# Side chains at the interface of a minibinder and an L7Ae-like protein

Our target was the 50S ribosomal protein L7Ae-like protein from Bacillota.

Target sequence: MFLECKERILVGEPDLKTKKKKVIGLKQTLRAIQQNKSCVVYLANDVDEHIIRRLKMACHGKDVKIVITQVGRKELGQICRIDVSAAVVALVQE

Starting binder: SSPEEILKTFEKLVKENVVKAYELYKKHGKKIKSKKIKREIKEAVKKYADPDDDGYAALKDAVNQ

The predicted pose of the binder on its target:
């Protein structure tokens, strides 16, 4: 899967010239989309449907790719090295 | 950082990034003893935190303990 292709390690060894900015959570992701930034959005496989609906409304006609991962919110939070579950994680091109 | 500065930063973060607001609360906000500032933190979560944002449940539980 795309996430298992070691995109999980993209925060572990930053290369500022080649690395997109990681944002965690629906609010930061929606803000990036609304600012017309190129985004790849990773969703936990147990994300609530209404969150998907909010994302789809914001993505309308924009350079946004949505990927549903093979992992749930708990594991996605662990991958991002935060103390909470994560339903939405975006890589945002600056 | 003073409790007042922590509150001001928290109020800004909770509007934009609930995960970071939670991290700030765990690191600095839990230590605050002022009942007034504790109440303002709770109110900021009620008023501004998006329930759909990651970290919402954790933040809500933490500030209400």
């Amino acid at each position: 899967m795309f996430l298992e292709c070691k995109e999980r390690i993209l925060v572990g060894e930053p290369d500022l010239k080649t690395k997109k900015k990681k944002v965690i959570g629906l609010k930061q992701t929606l803000r990036a989309i609304q600012q017309n930034k190129s985004c790849v959005v990773y969703l936990a496989n147990d994300v609530d449907e209404h969150i998907i609906r909010r994302l789809k409304m914001a993505c309308h006609g924009k350079d946004v790719k949505i990927v549903i991962t093979q992992v749930g919110r708990k594991e996605l939070g662990q991958i991002c090295r935060i103390d909470v579950s994560a339903a939405v994680v975006a890589l945002v091109q600056e | 950082s003073s409790p007042e500065e922590i509150l001001k930063t928290f109020e800004k973060l909770v509007k934009e990034n609930v995960v970071k607001a939670y991290e700030l609360y765990k690191k600095h906000g839990k230590k605050i003893k002022s009942k007034k500032i504790k109440r303002e933190i709770k109110e900021a979560v009620k008023k501004y935190a998006d329930p759909d944002d990651d970290g919402y449940a954790a933040l809500k539980d933490a500030v209400n303990q």

Every structure, and every effect of a sequence change, was computed rather than measured.

## The acidic loop and the first two helices

Let's begin with E23L/D53E. The binder's Glu23 only grazed target Ile82, while its loop residue Asp53 lay against target Lys27 and hydrogen-bonded to the backbone of Leu26 and Lys27. Here's the takeaway: predicted binding deteriorated sharply. No reliable complex emerged. Glutamate keeps the charge but is one carbon longer, so it may have overshot those backbone groups, though Leu23 could share the blame.

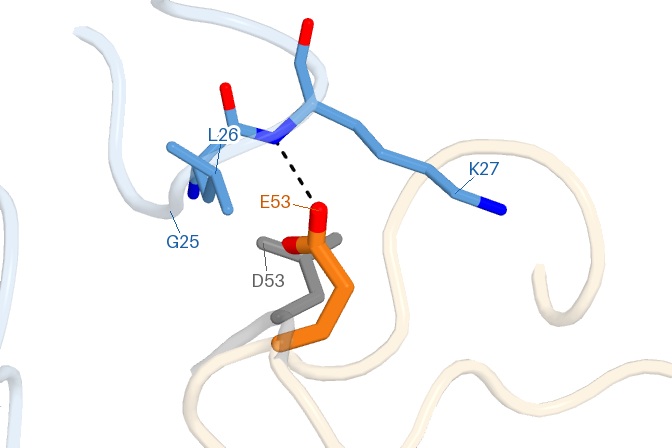
D53E beside target Gly25, Leu26 and Lys27, with the old side chain gray, the new one orange and the target's residues blue. In every panel, a dashed line is a polar contact in that particular model; the text counts only contacts that most of the models share.

Next came E16Q/V19M. Binder Glu16, in helix 1, had a salt bridge to target Arg31 and a backbone hydrogen bond to Gln28; Val19, in helix 2, rested on target Ile82. With these substitutions, engagement with the target was predicted to be impaired. Met19 reached both Ile82 and Val84, and binder Asp52 picked up target Leu26, but Gln16 merely brushed Lys27, Gln28 and Arg31. Perhaps the extra packing could not repay the lost charge pair.

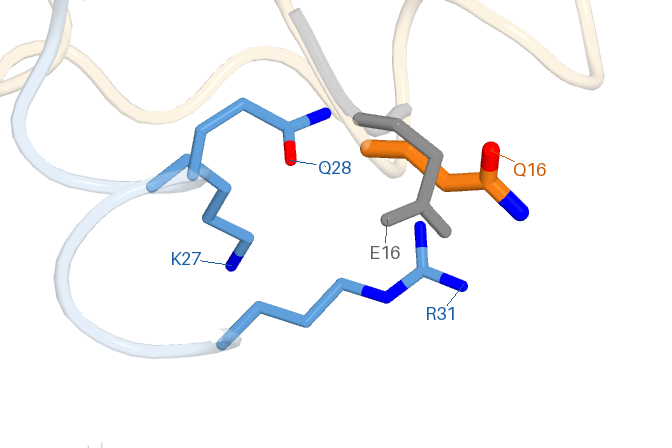
E16Q with target Lys27, Gln28 and Arg31.

In V18E/D53N, binder Val18 had no lasting target contact, and Asp53 held the backbone of target Leu26 and Lys27. This was likely a far poorer binder than the running best. Glu18 formed a salt bridge with Lys27, but Asn53 kept only the Lys27 backbone bond and packing. Elsewhere, binder Lys15 and Val19 gained contacts, while Glu16, Asp50 and Asp52 lost some. A carboxylate can accept hydrogen bonds on both oxygens, so an amide may have been an inadequate stand-in.

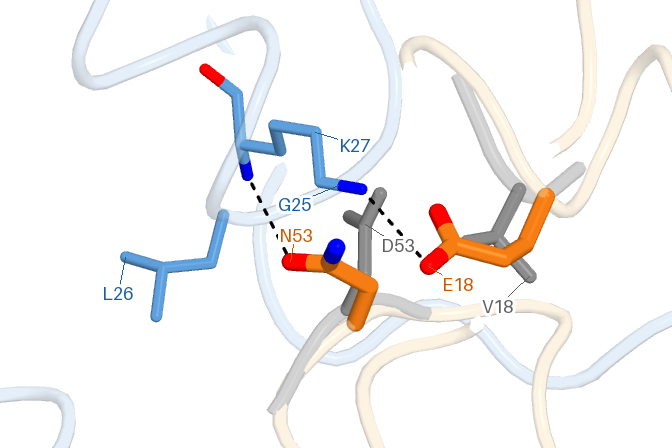
D53N and V18E with target Gly25, Leu26 and Lys27.

Now consider E40K/D50W. Binder Glu40, in helix 3, made no regular contact with the target, and Asp50, in the loop, formed a salt bridge with target Arg54. The takeaway here: predicted binding improved, and this became the running best.

Lys40 stayed out of contact, while Trp50 settled against target Lys27 and Leu30. Binder Lys15 gained a backbone hydrogen bond to Lys27, Val19 reached target Val84, and Asp53 shifted its packing from Lys27 to Gly25. Binder Glu16 lost its bond to target Gln28, and Asp52 its packing on Ile51. An indole covering a leucine and a lysine's hydrocarbon stem plausibly outweighed the salt bridge, although the two substitutions were never separated.

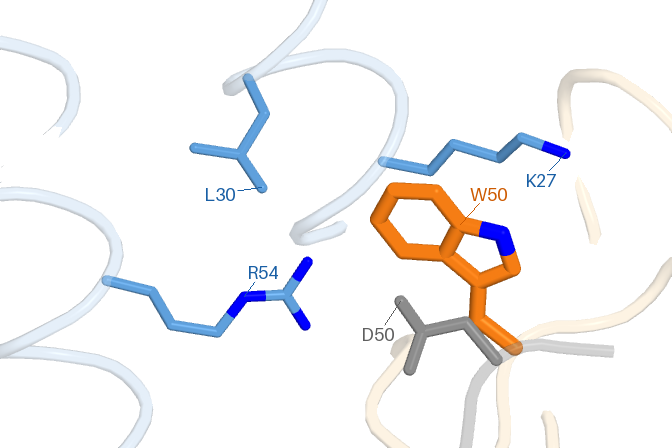
D50W with target Lys27, Leu30 and Arg54.

## Around the target's His50 and Arg54

On that new background came D52N/G55I. Binder Asp52 packed against and hydrogen-bonded to target His50, and paired with Arg54; Gly55 lightly touched target Val84 and Ser85. Once the binder took on this pair, its predicted engagement was severely impaired. There was no trustworthy placement to inspect. Asparagine would forfeit the loop's remaining salt bridge to Arg54, and isoleucine would restrict a backbone that glycine had left free to turn.

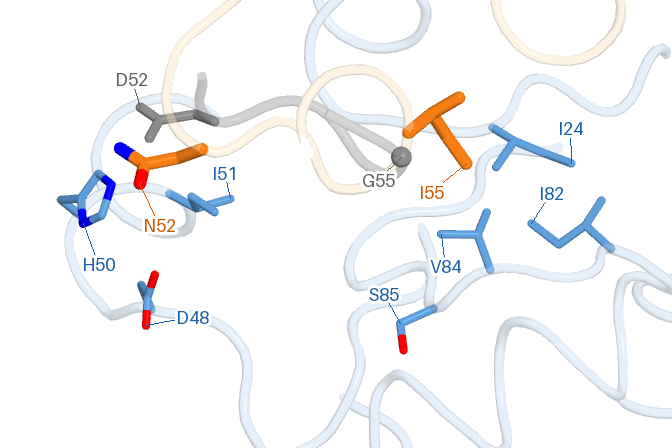
D52N and G55I with target Ile24, Asp48, His50, Ile51, Ile82, Val84 and Ser85.

E11I/Y56R changed binder Glu11 in helix 1 and Tyr56 in helix 4, neither of which touched the target consistently. The candidate was likely much weaker than the running best, and its position on the target was uncertain. The contacts don't explain this. An effect on the binder's own fold is possible, but that is a guess.

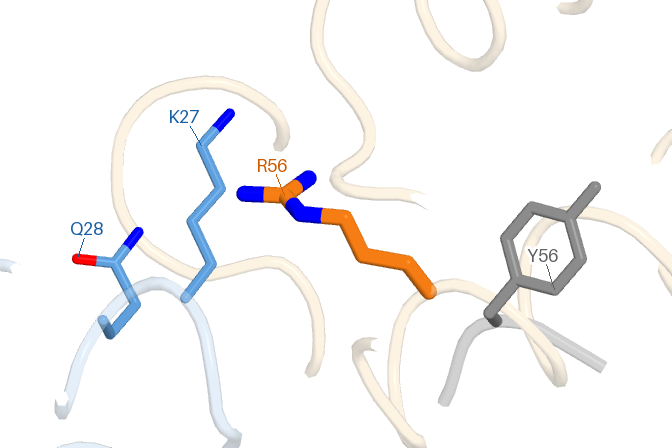
Y56R with target Lys27 and Gln28.

Take V19E/D52Y. Binder Val19 sat on target Ile82 and Val84, and Asp52 engaged target His50 and Arg54. What should we take away? Predicted binding fell steeply, with no credible docked arrangement. Glutamate would press a charge against two greasy side chains, while tyrosine would replace a compact anion with a bulky neutral ring. Either might have sufficed.

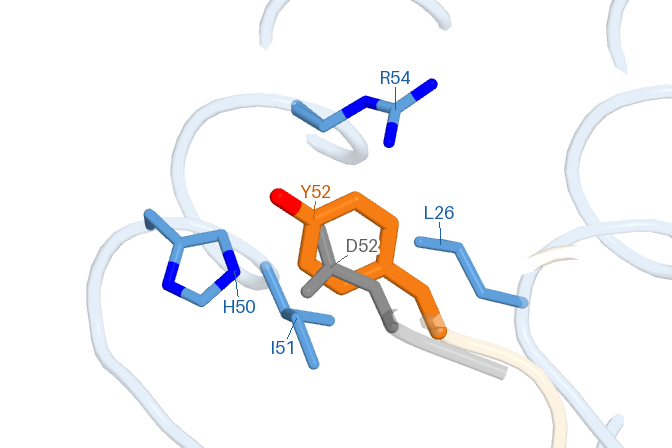
D52Y, overlaid on the earlier design's pose, with target Leu26, His50, Ile51 and Arg54.

## The glycines on either side of the interface

D53N/G55S was chemically modest. Binder Asp53 lay on target Gly25 and bonded to the backbone of Leu26 and Lys27, and Gly55 skimmed target Val84 and Ser85. With both substitutions in place, engagement was expected to suffer badly. The complex could not be placed with confidence. Asn53 had now appeared in two poor candidates with different partners, which suggested a need for the carboxylate, though serine may also have disturbed the turn.

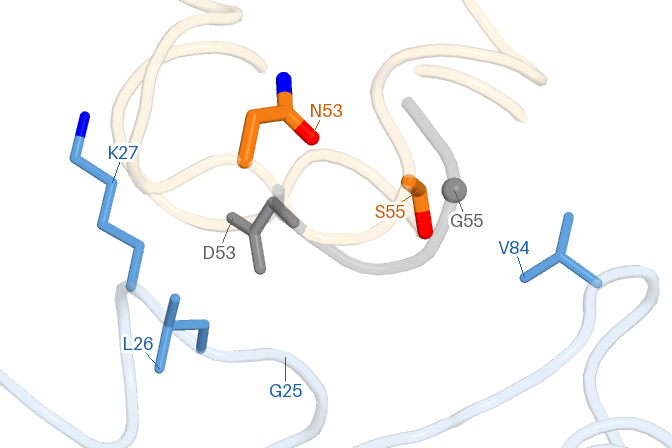
D53N and G55S, overlaid on the earlier pose, with target Gly25, Leu26, Lys27 and Val84.

For N17T/V19W, we return to the binder's Asn17, which leaned on target Gln28 from the link between helices 1 and 2, and Val19, which covered target Ile82 and Val84. The result was likely a far worse binder than the running best. No dependable pose was found. Tryptophan is hydrophobic but may have been too large for valine's place, and branched threonine may have suited the link poorly.

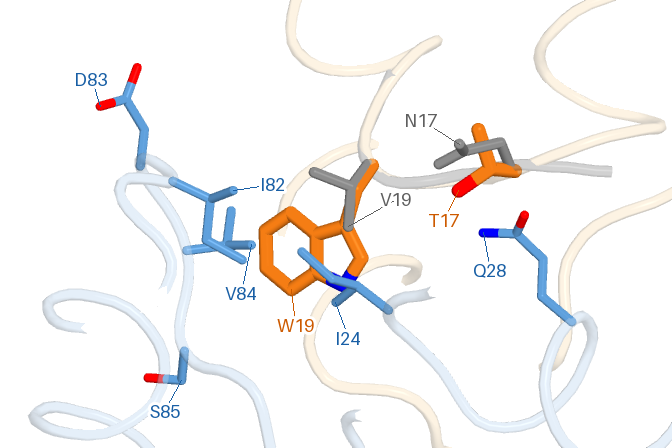
V19W and N17T, overlaid on the earlier pose, with target Ile24, Gln28, Ile82, Asp83, Val84 and Ser85.

Then came D54I/A58L. Binder Asp54 nestled against target Gly25, Ala86 and Ala87, hydrogen-bonding to the backbone of Ala87 and Val88. Ala58, in helix 4, just reached target Val84. The takeaway was a large loss of predicted binding, and the pose became unreliable. An isoleucine side chain cannot hydrogen-bond, so it would probably leave those backbone groups unsatisfied; leucine may have added crowding.

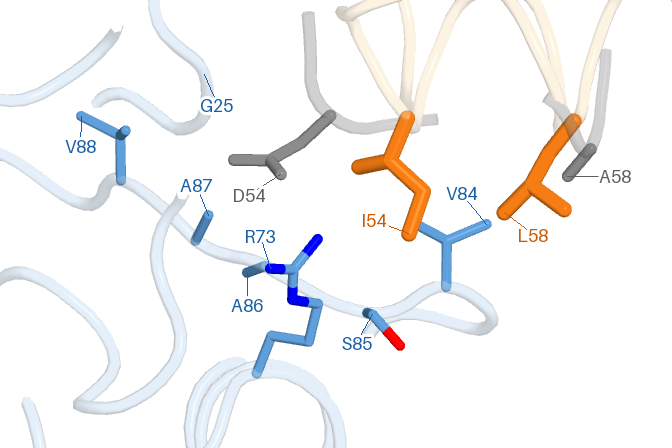
D54I and A58L, overlaid on the earlier pose, with target Gly25, Arg73, Val84, Ser85, Ala86, Ala87 and Val88.

## Around the target's Gln28 and Asp83

In N17D/K26R, binder Asn17 had been resting on target Gln28, and Lys26, in helix 2, had a salt bridge to target Asp83. When the binder took these on, its predicted engagement was enhanced, and the candidate became the running best, keeping Lys40 and Trp50.

Asp17 retained the packing and added a hydrogen bond to Gln28, while Arg26 maintained the bridge to Asp83. Aspartate has nearly asparagine's shape and is a stronger hydrogen-bond acceptor, and arginine can offer a carboxylate two hydrogen bonds at once. Both are plausible contributors, but we cannot divide the credit.

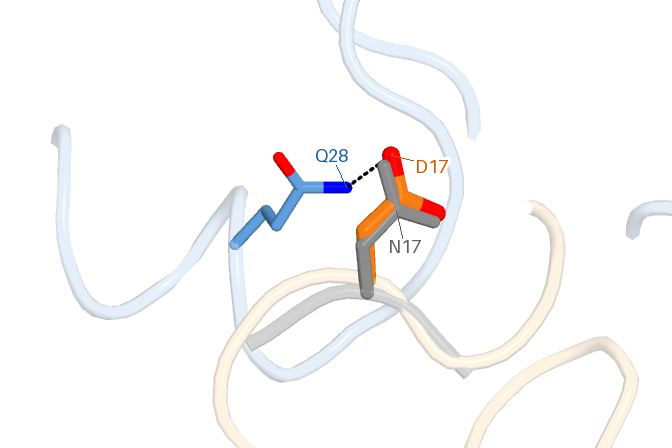
N17D with target Gln28.

Y22R/Y48E replaced two binder tyrosines. Tyr22, in helix 2, lay against target Val84, and Tyr48, in helix 3, by now made a backbone hydrogen bond to target Lys27. This candidate would likely bind far less well than the running best. It had no convincing position on the target. Arginine probably covered a valine less well than a ring did, and losing either aromatic might have loosened the binder's helices.

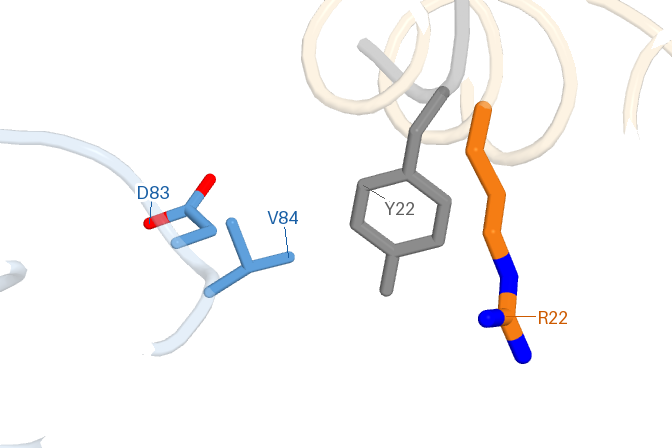
Y22R, overlaid on the earlier pose, with target Asp83 and Val84.

## The loop aspartates and the end of helix 1

With D52M/D54M, we are back in the binder's loop, where Asp52 held target His50 and Arg54, and Asp54 bonded to the backbone of target Ala87 and Val88. Here's the takeaway: predicted binding deteriorated greatly, leaving no reliable complex. Methionine is flexible, but has no charge and hydrogen-bonds poorly. As with the earlier replacements at these positions, the missing carboxylates were the likeliest cause.

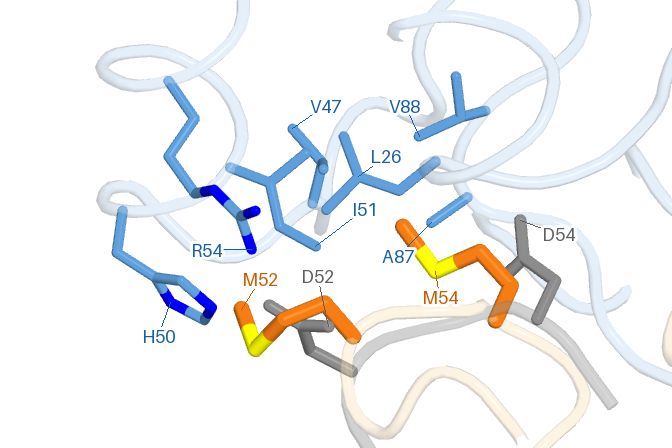
D54M and D52M, overlaid on the earlier pose, with target Leu26, Val47, His50, Ile51, Arg54, Ala87 and Val88.

K15Y/E16P changed the end of helix 1, where binder Lys15 made a backbone hydrogen bond to target Lys27 and Glu16 paired with target Arg31. With this pair, engagement was predicted to be heavily impaired. The binder's placement was in doubt. Proline would remove the salt bridge and could distort the helix that positioned the neighboring bond; tyrosine's share was unclear.

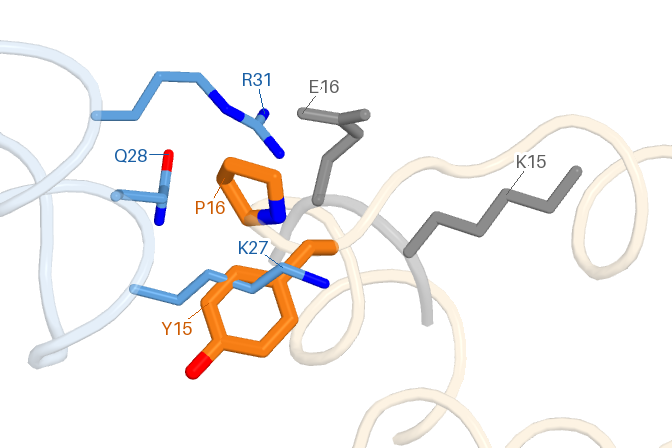
K15Y and E16P, overlaid on the earlier pose, with target Lys27, Gln28 and Arg31.

E16A/G55N again involved binder Glu16, the partner of target Arg31, along with Gly55, at the edge of target Val84 and Ser85. This was likely a much poorer binder than the running best, without a well-defined pose. Alanine, like glutamine and proline, could not supply the charge. And isoleucine, serine and asparagine at position 55 had all accompanied large predicted losses, hinting that the loop had little room for a side chain there.

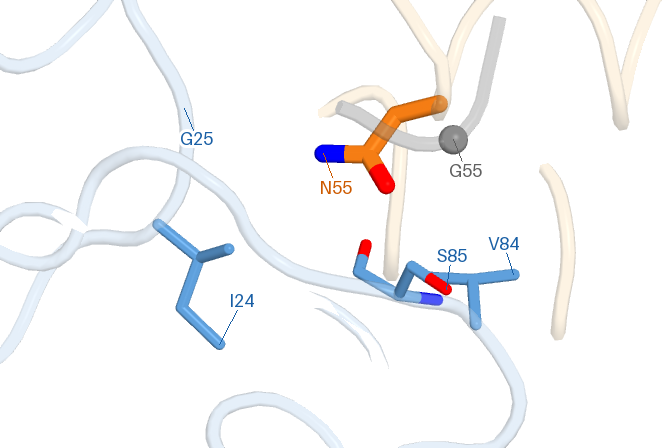
G55N, overlaid on the earlier pose, with target Ile24, Gly25, Val84 and Ser85.

In D17E/E23D, one acid grew and another shrank. Binder Asp17 packed against and hydrogen-bonded to target Gln28, while Glu23 scarcely met target Ile82. The takeaway: predicted binding dropped markedly. Glu17 still leaned on Gln28, but its hydrogen bond moved to the backbone of target Ile24, and Asp23 sat close to target Asp83. The redirected bond, the repulsion between like charges, or both may have been responsible.

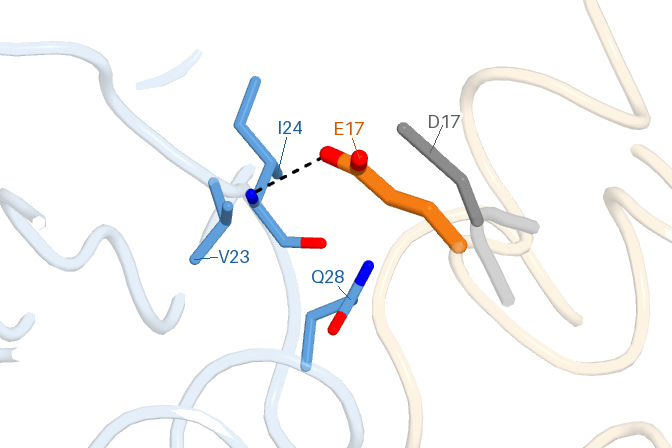
D17E with target Val23, Ile24 and Gln28.

## What this target asks of a binder

The best design overall carried N17D/K26R/E40K/D50W. It had a confidently modelled interface and was predicted to bind far better than the starting design.

Its sequence: SSPEEILKTFEKLVKEDVVKAYELYRKHGKKIKSKKIKRKIKEAVKKYAWPDDDGYAALKDAVNQ

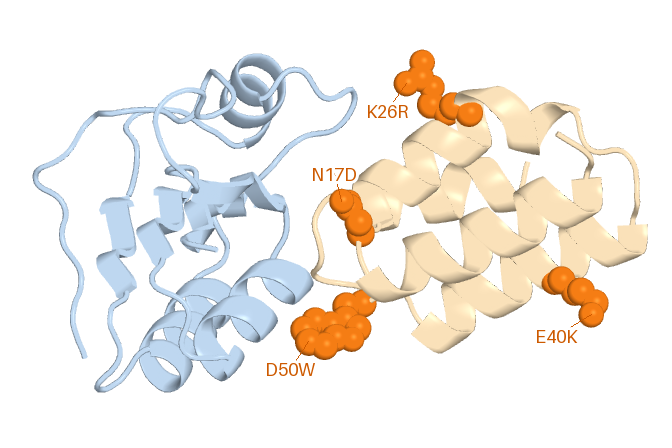
The whole final complex, with the target pale blue, the binder pale orange and the side chains that differ from the start as orange spheres.

Since substitutions always came in pairs, each positional preference is an inference. Above all, the predictions favor a loop of short acids: binder Asp52 facing target His50 and Arg54, Asp53 on the backbone of target Leu26 and Lys27, and Asp54 on that of target Ala87 and Val88, followed by glycine at binder position 55.

Around that loop, they favor tryptophan at binder position 50, over target Lys27 and Leu30, and a compact hydrophobic Val19 with an aromatic Tyr22 against the target's Ile82 and Val84 patch. The preferred polar partners are binder Glu16 for target Arg31, Asp17 for Gln28, and a positive residue at 26, here arginine, for Asp83. Binder Lys15 and Tyr48 add backbone hydrogen bonds to target Lys27.

The predictions argue against neutralizing or lengthening the aspartates at binder positions 52 to 54, adding a side chain at 55, removing the charge at 16, putting charge or great bulk at 19, and bringing an acid close to the target's Asp83.